A binder for the transcriptional regulator MntR, from an unclassified Treponema, faces a mixed surface at this site. The site is largely helical, and its aromatic and aliphatic side chains lie among charged and amide groups, so covering the nonpolar patches risks burying polar atoms without partners. All structures and effects on binding described here were estimates from a structure prediction model, not measurements.

Target sequence: MTQSLEDYLEVIGNLKNTNNNPRVKDIAAILKVSKPSVHTALHQLENKGMITHEHYGAITITKEGFKRYSDIKHRHDTLKQYLLQVLSVSAENAEKDACEMEHKMSDETFSKFEAKLAEHISSI

Starting 91-residue minibinder: DELKKLYAFIRLVSEGRMPSTERLKLKGFTFVIFFDFDGGKLIANVYVYDEDDDKNADEPFRESFFRVEADDPEELYRRIVSEMERYLANQ

Predicted structure:
Amino acid sequence: MTQSLEDYLEVIGNLKNTNNNPRVKDIAAILKVSKPSVHTALHQLENKGMITHEHYGAITITKEGFKRYSDIKHRHDTLKQYLLQVLSVSAENAEKDACEMEHKMSDETFSKFEAKLAEHISSI
Amino acid sequence: DELKKLYAFIRLVSEGRMPSTERLKLKGFTFVIFFDFDGGKLIANVYVYDEDDDKNADEPFRESFFRVEADDPEELYRRIVSEMERYLANQ
Repeated sequence: MTQSLEDYLEVIGNLKNTNNNPRVKDIAAILKVSKPSVHTALHQLENKGMITHEHYGAITITKEGFKRYSDIKHRHDTLKQYLLQVLSVSAENAEKDACEMEHKMSDETFSKFEAKLAEHISSI
Repeated sequence: DELKKLYAFIRLVSEGRMPSTERLKLKGFTFVIFFDFDGGKLIANVYVYDEDDDKNADEPFRESFFRVEADDPEELYRRIVSEMERYLANQ
């Protein structure tokens, strides 16, 4: 799955997790993309088995989609917390940098970030 | 230890009052915990899945969810652990 599609899946999952029904206009606003671009991404996510459409355009996450979303979200939040807590990076830059880092990091490197964050938290 | 890590993370999230996500692996299951806040309450929305279950991957994800609330991190931890243990006992 592409980095762009991962960003779309993360937004969809975040909306579902906060009891909001994902709507094309909301996804477009969050990602700062056009509505046609959102429609294209939704079609691609459905073709990859990450979401389904119900009657009247409702978006539902599949079991495989949720597993992928939860991994992306966990990486995002772990990296953001590391930047905030260990490196004292500003909230704005921590969010921006976590978004960029989460897609291209090996499992080994991420595990090291996770372990270091856990060590840091336990020492406080 | 996964549970020791969970408690430390709950303390961090409650002190910073910042939504965040944590994952735990217990007895072949993955628990995904979304921490949040509402009106001074600490909130955890918890999802669970079997790491080895590839069956029905295309089906809608509709269940395997529990929500707990607490006024303080120690109570939130106890409620999360209680619900996880209840889930595992029924498997």

Each variant was built on the running best, initially the starting design, and compared with it. Residues belong to the binder unless assigned to the target.

Phe34→Tyr + Asn56→Thr underperformed by a wide margin in silico. Phe34, on the second strand, had rested against target Asn17, Phe66 and Tyr69, whereas loop residue Asn56 only grazed target Lys63. An added hydroxyl may have been hard to accommodate, but the variant could not be placed reliably, so its contacts offered no explanation.

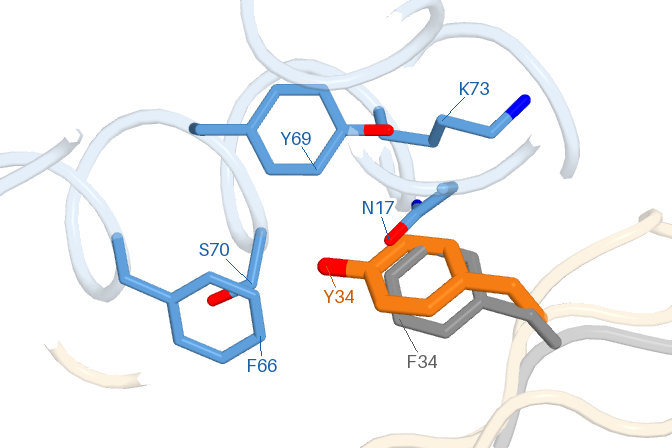
Phe34→Tyr near target Asn17, Phe66 and Tyr69, with the old side chain gray, the new one orange and target residues blue. The close-ups each come from a single predicted structure, whose polar contacts are dashed; the text goes by what most predictions agree on, which may be fewer bonds.

Met18→Phe + Ser20→Tyr was superior by the score and became the running best. Loop position 18 exchanged contact with target Leu84 for Gln81. On the first strand, Ser20 had scarcely reached target Asp77, but Tyr20 lay against target Asp77, Thr78 and Gln81 and hydrogen-bonded to Thr78. Broader coverage of this helix probably helped, although neither substitution was tested alone.

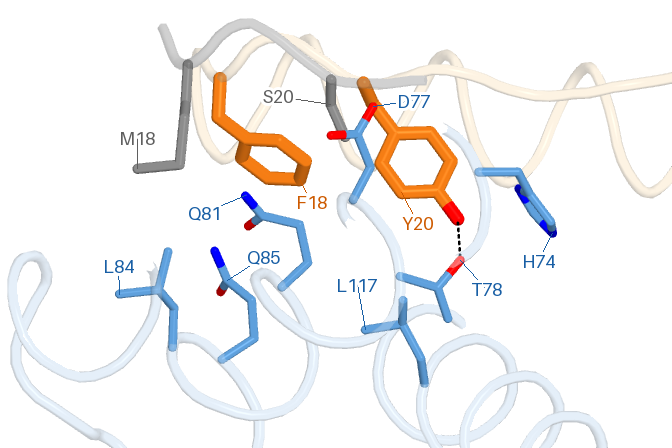
Met18→Phe and Ser20→Tyr beside target Asp77, Thr78, Gln81 and Leu84.

With Gly16→Ser + Leu24→Ile, the modelled interface improved greatly, and both were carried forward. Gly16, in the first helix, had no steady contact, whereas Ser16 hydrogen-bonded to target Gln81. Phe18 now bonded to that glutamine through its backbone and met target Leu84. Strand position 24 stayed off the interface. The bonds around the glutamine were a plausible cause, but an internal effect of Ile24 remained possible.

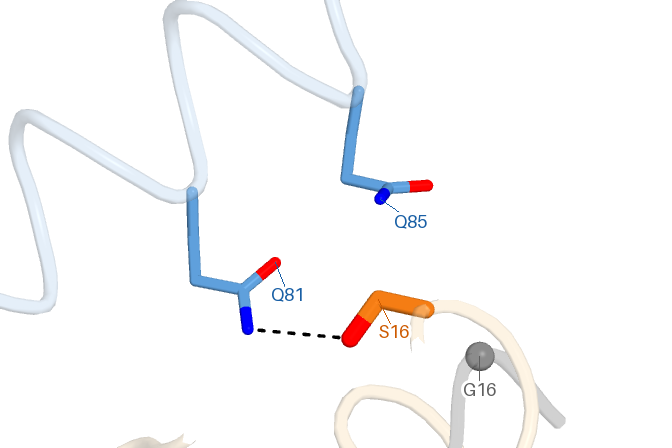
Gly16→Ser with target Gln81 and Gln85.

Ala8→Leu + Glu15→Arg, both in the first helix, left the score essentially unchanged and was not retained. Leu8 packed against target Ile121, which alanine had only brushed, and position 15 touched target Ile124 as before. Arg23 lost hydrogen bonds to target Ser70 and the Lys67 backbone, perhaps offsetting the added packing.

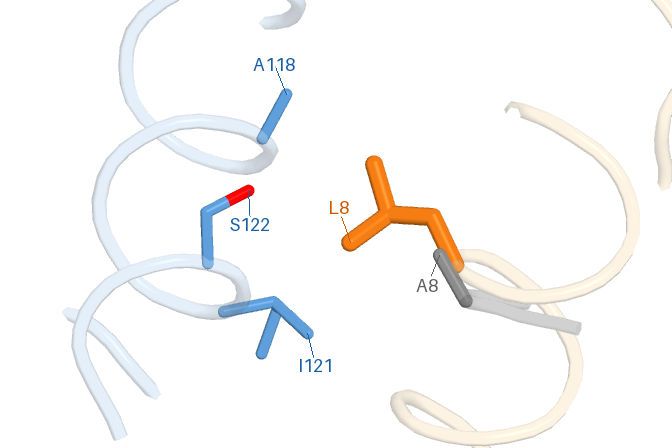
Ala8→Leu near target Ala118, Ile121 and Ser122.

Ser16→Met + Pro60→Val was far inferior by the score. Met16 leaned on target Gln85 but could not replace serine's hydrogen bond to target Gln81, and the Phe18 backbone bond was also lost. In the loop, Val60 gave up proline's marginal contact with target Thr60 and Ile61. Lost bonding or a looser loop could have been responsible.

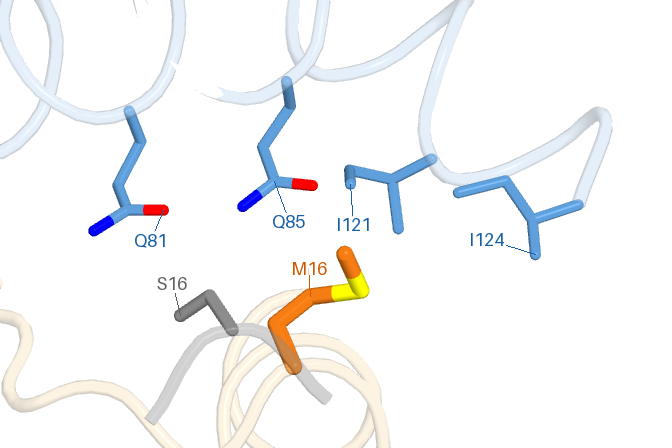
Ser16→Met with target Gln81 and Gln85.

The modelled interface deteriorated sharply with Glu15→Arg + Phe34→Trp. Arg15 still touched target Ile124. Trp34 retained target Asn17, Tyr69 and Lys73 and reached Asn14, but lost Phe66. Because Arg15 had appeared in a neutral variant, a poor fit of the larger ring was the likelier cause.

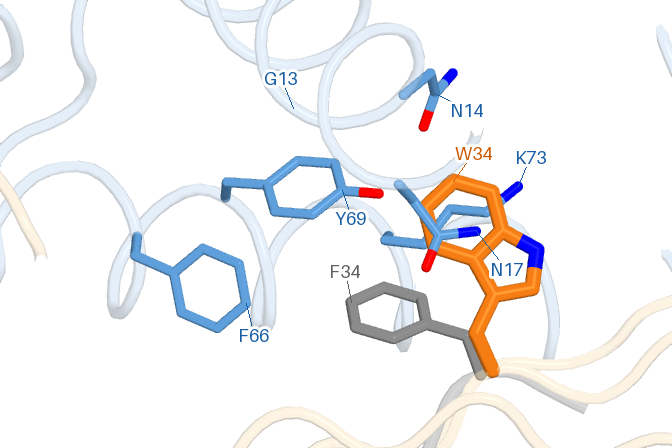
Phe34→Trp among target Asn14, Asn17, Phe66, Tyr69 and Lys73.

Ala8→Leu + Arg62→Asp performed on a par with the running best in silico and was set aside. Leu8 met target Ala118 and Ile121, and loop position 62, previously without a steady partner, formed a salt bridge to target Lys16. Arg23 again lost its hydrogen bonds, and the new contacts brought no net benefit.

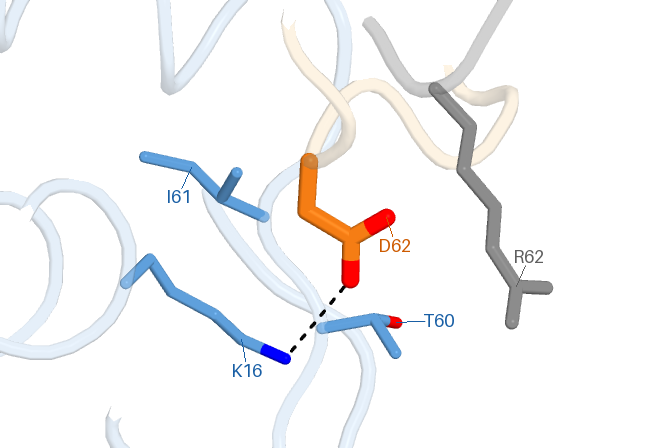
Arg62→Asp near target Lys16, Thr60 and Ile61, with the old binder overlaid on the new pose.

Tyr20→Lys + Glu22→Tyr underperformed heavily in silico. Lys20 hydrogen-bonded to target Gln81 but abandoned the ring's packing on target Asp77 and Thr78, while Ser16 and Phe18 lost their bonds to the glutamine. Tyr22 removed a like-charge approach to target Glu114 without finding a partner. Any electrostatic relief was apparently outweighed.

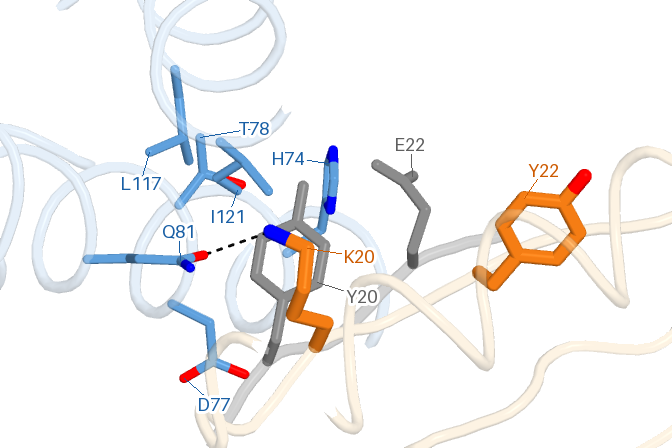
Tyr20→Lys and Glu22→Tyr near target His74, Asp77, Thr78 and Gln81.

Leu12→Ile + Phe65→Ile outperformed the running best in silico and replaced it. In the first helix, Ile12 kept leucine's contacts with target Gln81 and Ile121, and added packing on target Leu117 and a backbone hydrogen bond to target Gln85. Neighboring Arg11 also engaged target Ile121. The branched side chain may have seated the helix better, although Ile65, off the interface on the fourth strand, could have acted through the fold.

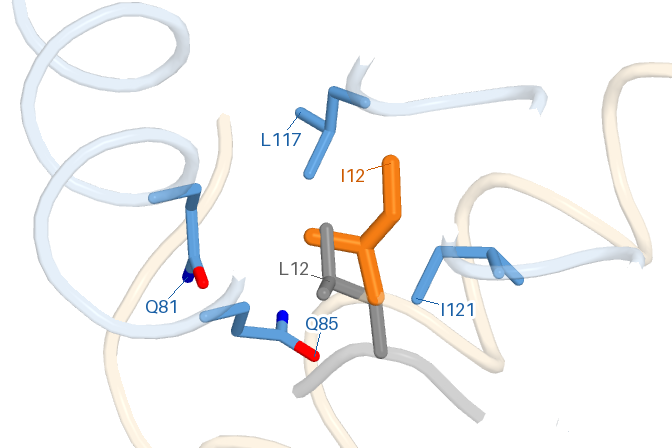
Leu12→Ile with target Gln81, Gln85, Leu117 and Ile121.

Tyr47→Lys + Ile80→Val proved markedly inferior by the score. On the third strand, Lys47 still touched target Phe66, but offered a flexible, charged chain in place of an aromatic face. Pro60 lost contact with target Lys63 and Phe66. Position 80, in the second helix, had no steady target contact in either form.

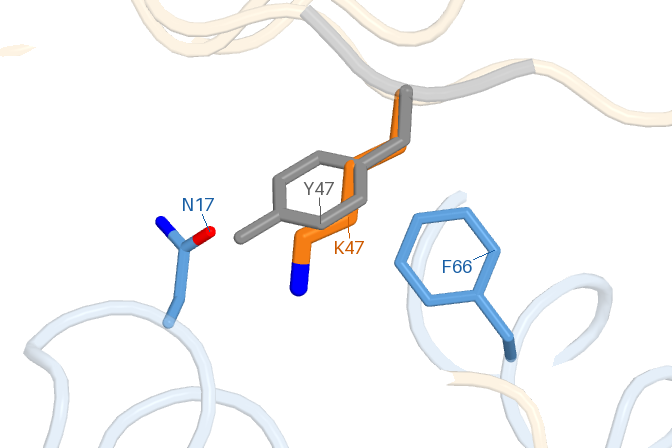
Tyr47→Lys beside target Asn17 and Phe66.

Glu15→Arg + Tyr47→Lys caused a large deterioration of the modelled interface. The substituted positions kept their respective partners, target Ile124 and Phe66, while Pro60 again left target Lys63. The recurrence suggested that lysine was a poor substitute for the ring.

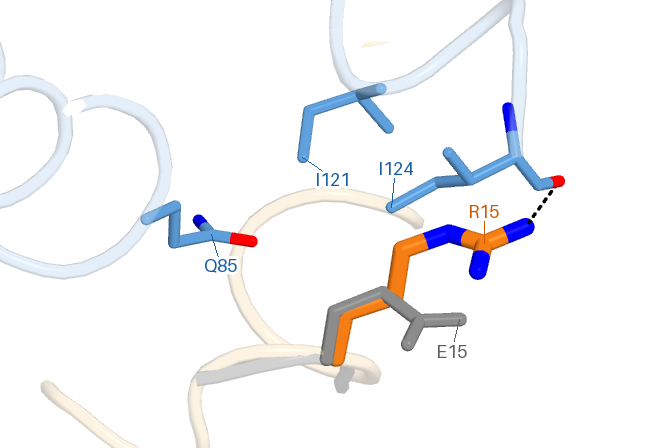
Glu15→Arg near target Gln85, Ile121 and Ile124.

In silico, Tyr47→Lys + Arg62→Asp underperformed severely. Asp62 formed no salt bridge this time, Lys47 remained against target Phe66, and Glu59 and Pro60 lost packing contacts. Similar losses alongside different accompanying substitutions made Lys47 the probable common cause.

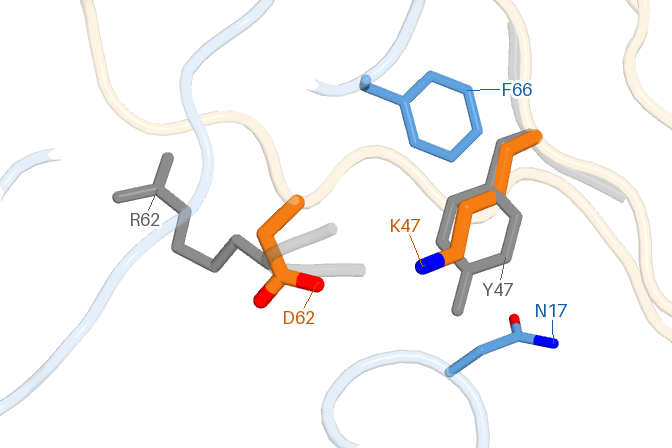
Tyr47→Lys and Arg62→Asp, with target Asn17 and Phe66.

Glu15→Arg + Glu63→Gln was inferior by the score. Position 15 stayed against target Ile124, and loop position 63 had no steady partner before or after. Both substitutions made the binder's net charge more positive, but the unchanged contacts did not explain the decline.

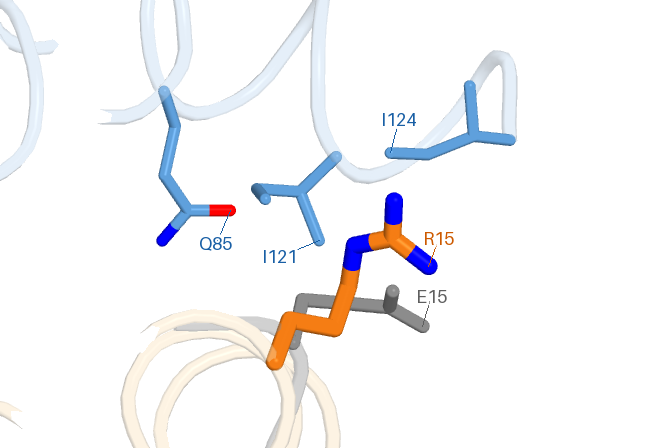
Glu15→Arg with target Gln85, Ile121 and Ile124.

For Glu15→Arg + Arg23→Leu, the modelled interface deteriorated substantially. Arg15 again kept its contact. Arg23, on the first strand, had formed a salt bridge to target Asp71 and lain against target His74, whereas the shorter, uncharged leucine only skimmed target Ser70 and Asp71. Loss of the ion pair probably contributed.

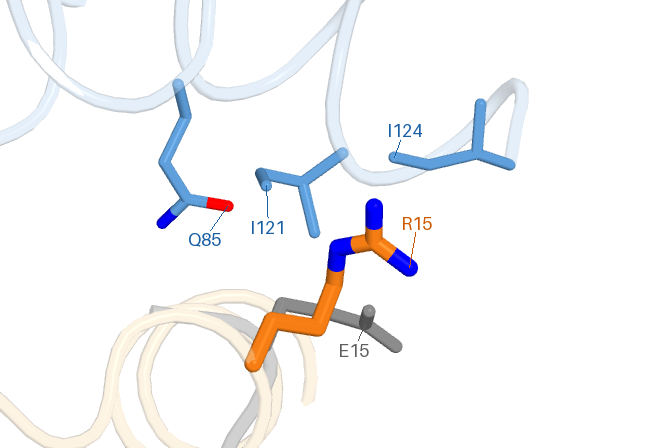
Glu15→Arg beside target Gln85, Ile121 and Ile124.

Pro19→Thr + Phe34→Asn scored far below the running best. Loop position 19 lost its backbone bond to target Gln81, as did Phe18. Asn34 hydrogen-bonded to target Asn17 but no longer covered target Phe66 and Tyr69. A polar bond seemed a poor exchange for aromatic packing, though both regions were disturbed.

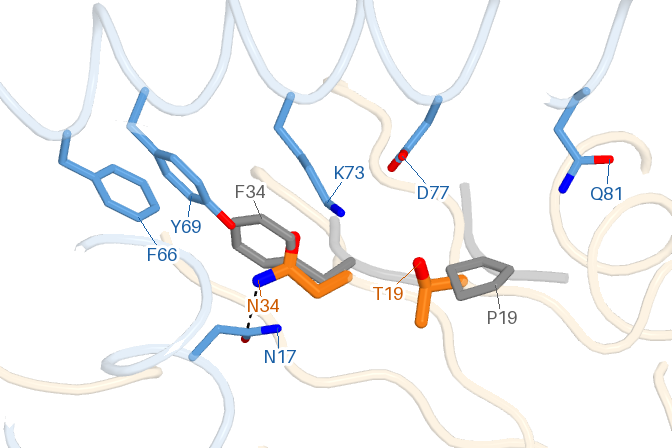
Pro19→Thr and Phe34→Asn with target Asn17, Phe66, Tyr69, Asp77 and Gln81.

Ala57→Val + Phe61→Glu greatly underperformed in silico. Loop residue Phe61 had nestled among target Gly13, Lys16, Asn17, Ile61, Phe66 and Tyr69. Of these, Glu61 kept only Ile61, now with a backbone bond, and Phe66. Position 57, formerly just touching target Lys63, gained a backbone bond to target Glu64, which apparently could not compensate for the missing ring.

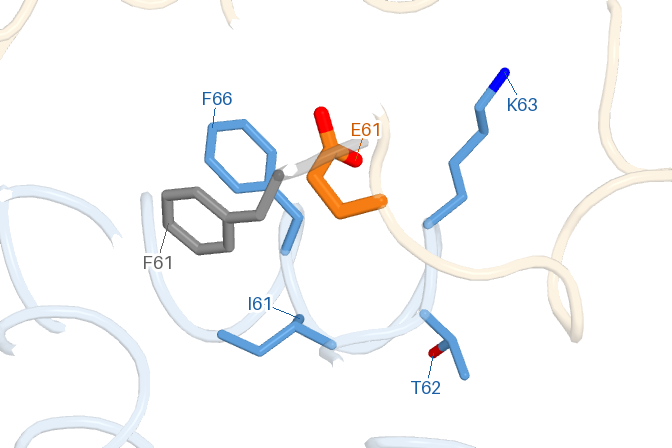
Phe61→Glu near target Ile61, Lys63 and Phe66, with the old binder overlaid on the new pose.

Arg11→Phe + Phe61→Leu was also much inferior by the score. Arg11 had packed on target Ile121 and hydrogen-bonded to the backbones of target Ile121 and Ile124, whereas phenylalanine, lacking side-chain donors, made no steady contact. Leu61 showed the same reduced footprint as glutamate, suggesting that hydrophobicity alone was insufficient there.

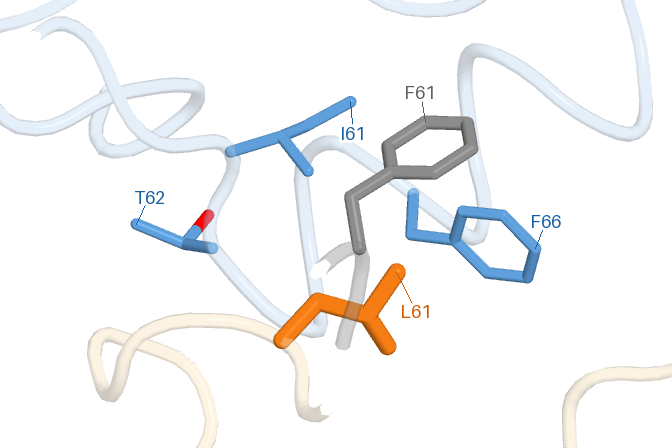
Phe61→Leu near target Ile61, Thr62 and Phe66, with the old binder overlaid on the new pose.

The modelled interface deteriorated strongly on introducing Ser16→Gln + Asp58→Met. Gln16 kept contact with target Gln85 but lost the bond to target Gln81, and Arg11 and Ile12 shed contacts. Loop position 58 lost its backbone bond to target Lys63. As with methionine at position 16, a longer side chain may have displaced the helix.

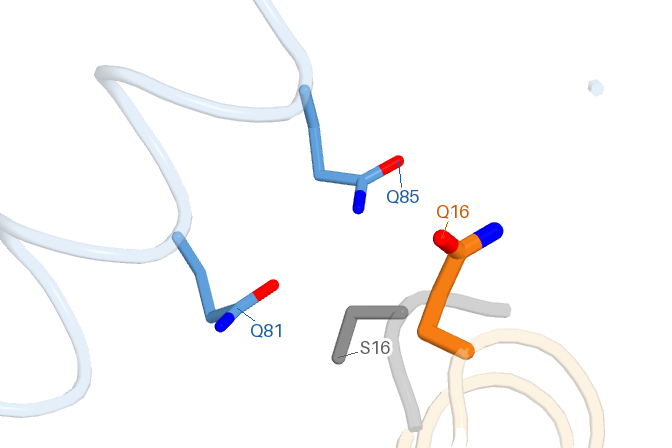
Ser16→Gln with target Gln81 and Gln85.

Phe18→Glu + Phe61→Leu underperformed in silico. Glu18 preserved the backbone bond to target Gln81 and contact with target Leu84, lost target Ala91, and gained a salt bridge to target Lys80. Leu61 again covered less than phenylalanine had. The decline was smaller than when Leu61 accompanied Phe11, but the effect of Glu18 was not isolated.

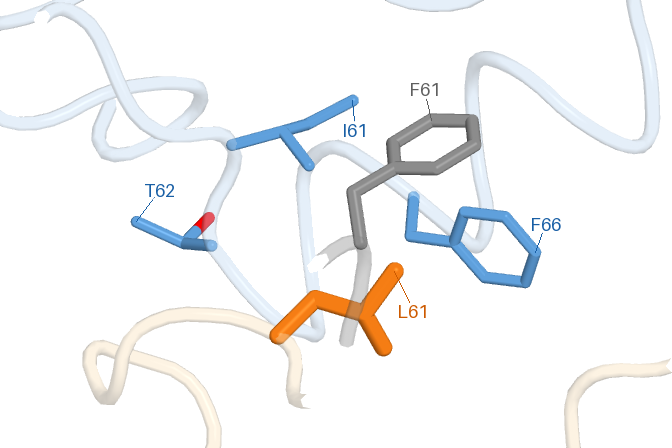
Phe61→Leu beside target Ile61, Thr62 and Phe66, with the old binder overlaid on the new pose.

The overall best design carried Leu12→Ile + Gly16→Ser + Met18→Phe + Ser20→Tyr + Leu24→Ile + Phe65→Ile. It far outperformed the starting design in silico, and its interface was predicted with confidence.

Final sequence: DELKKLYAFIRIVSESRFPYTERIKLKGFTFVIFFDFDGGKLIANVYVYDEDDDKNADEPFRESIFRVEADDPEELYRRIVSEMERYLANQ

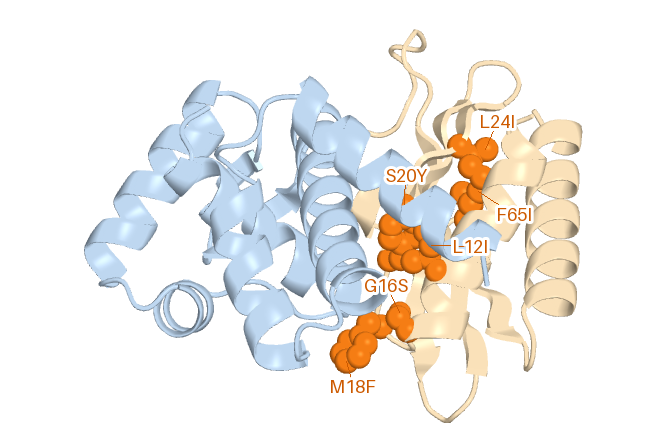
The final complex, with the target pale blue, the binder pale orange and side chains that differ from the start as orange spheres.

Although substitutions were always paired, the predictions favored a consistent arrangement. Around target Phe66, they favored aromatic rings, namely Phe34, Tyr47 and Phe61. Along the target helix running from Asp71 to Gln81, they favored a cation at position 23, a tyrosine ring at 20 and a small hydroxyl at 16, with the backbone of Phe18 and Pro19 bonding to the glutamine. Near target Leu117, Ile121 and Ile124, they favored a branched aliphatic residue at 12 and arginine as a hydrogen-bond donor at 11.

Extra bulk at position 8 and an acid at 62 offered no evident advantage. The changes to avoid, on these predictions, were lysine at 47, long side chains at 16, loss of the ring at 20 or 61, removal of either arginine at 11 or 23, and larger or more polar replacements for Phe34.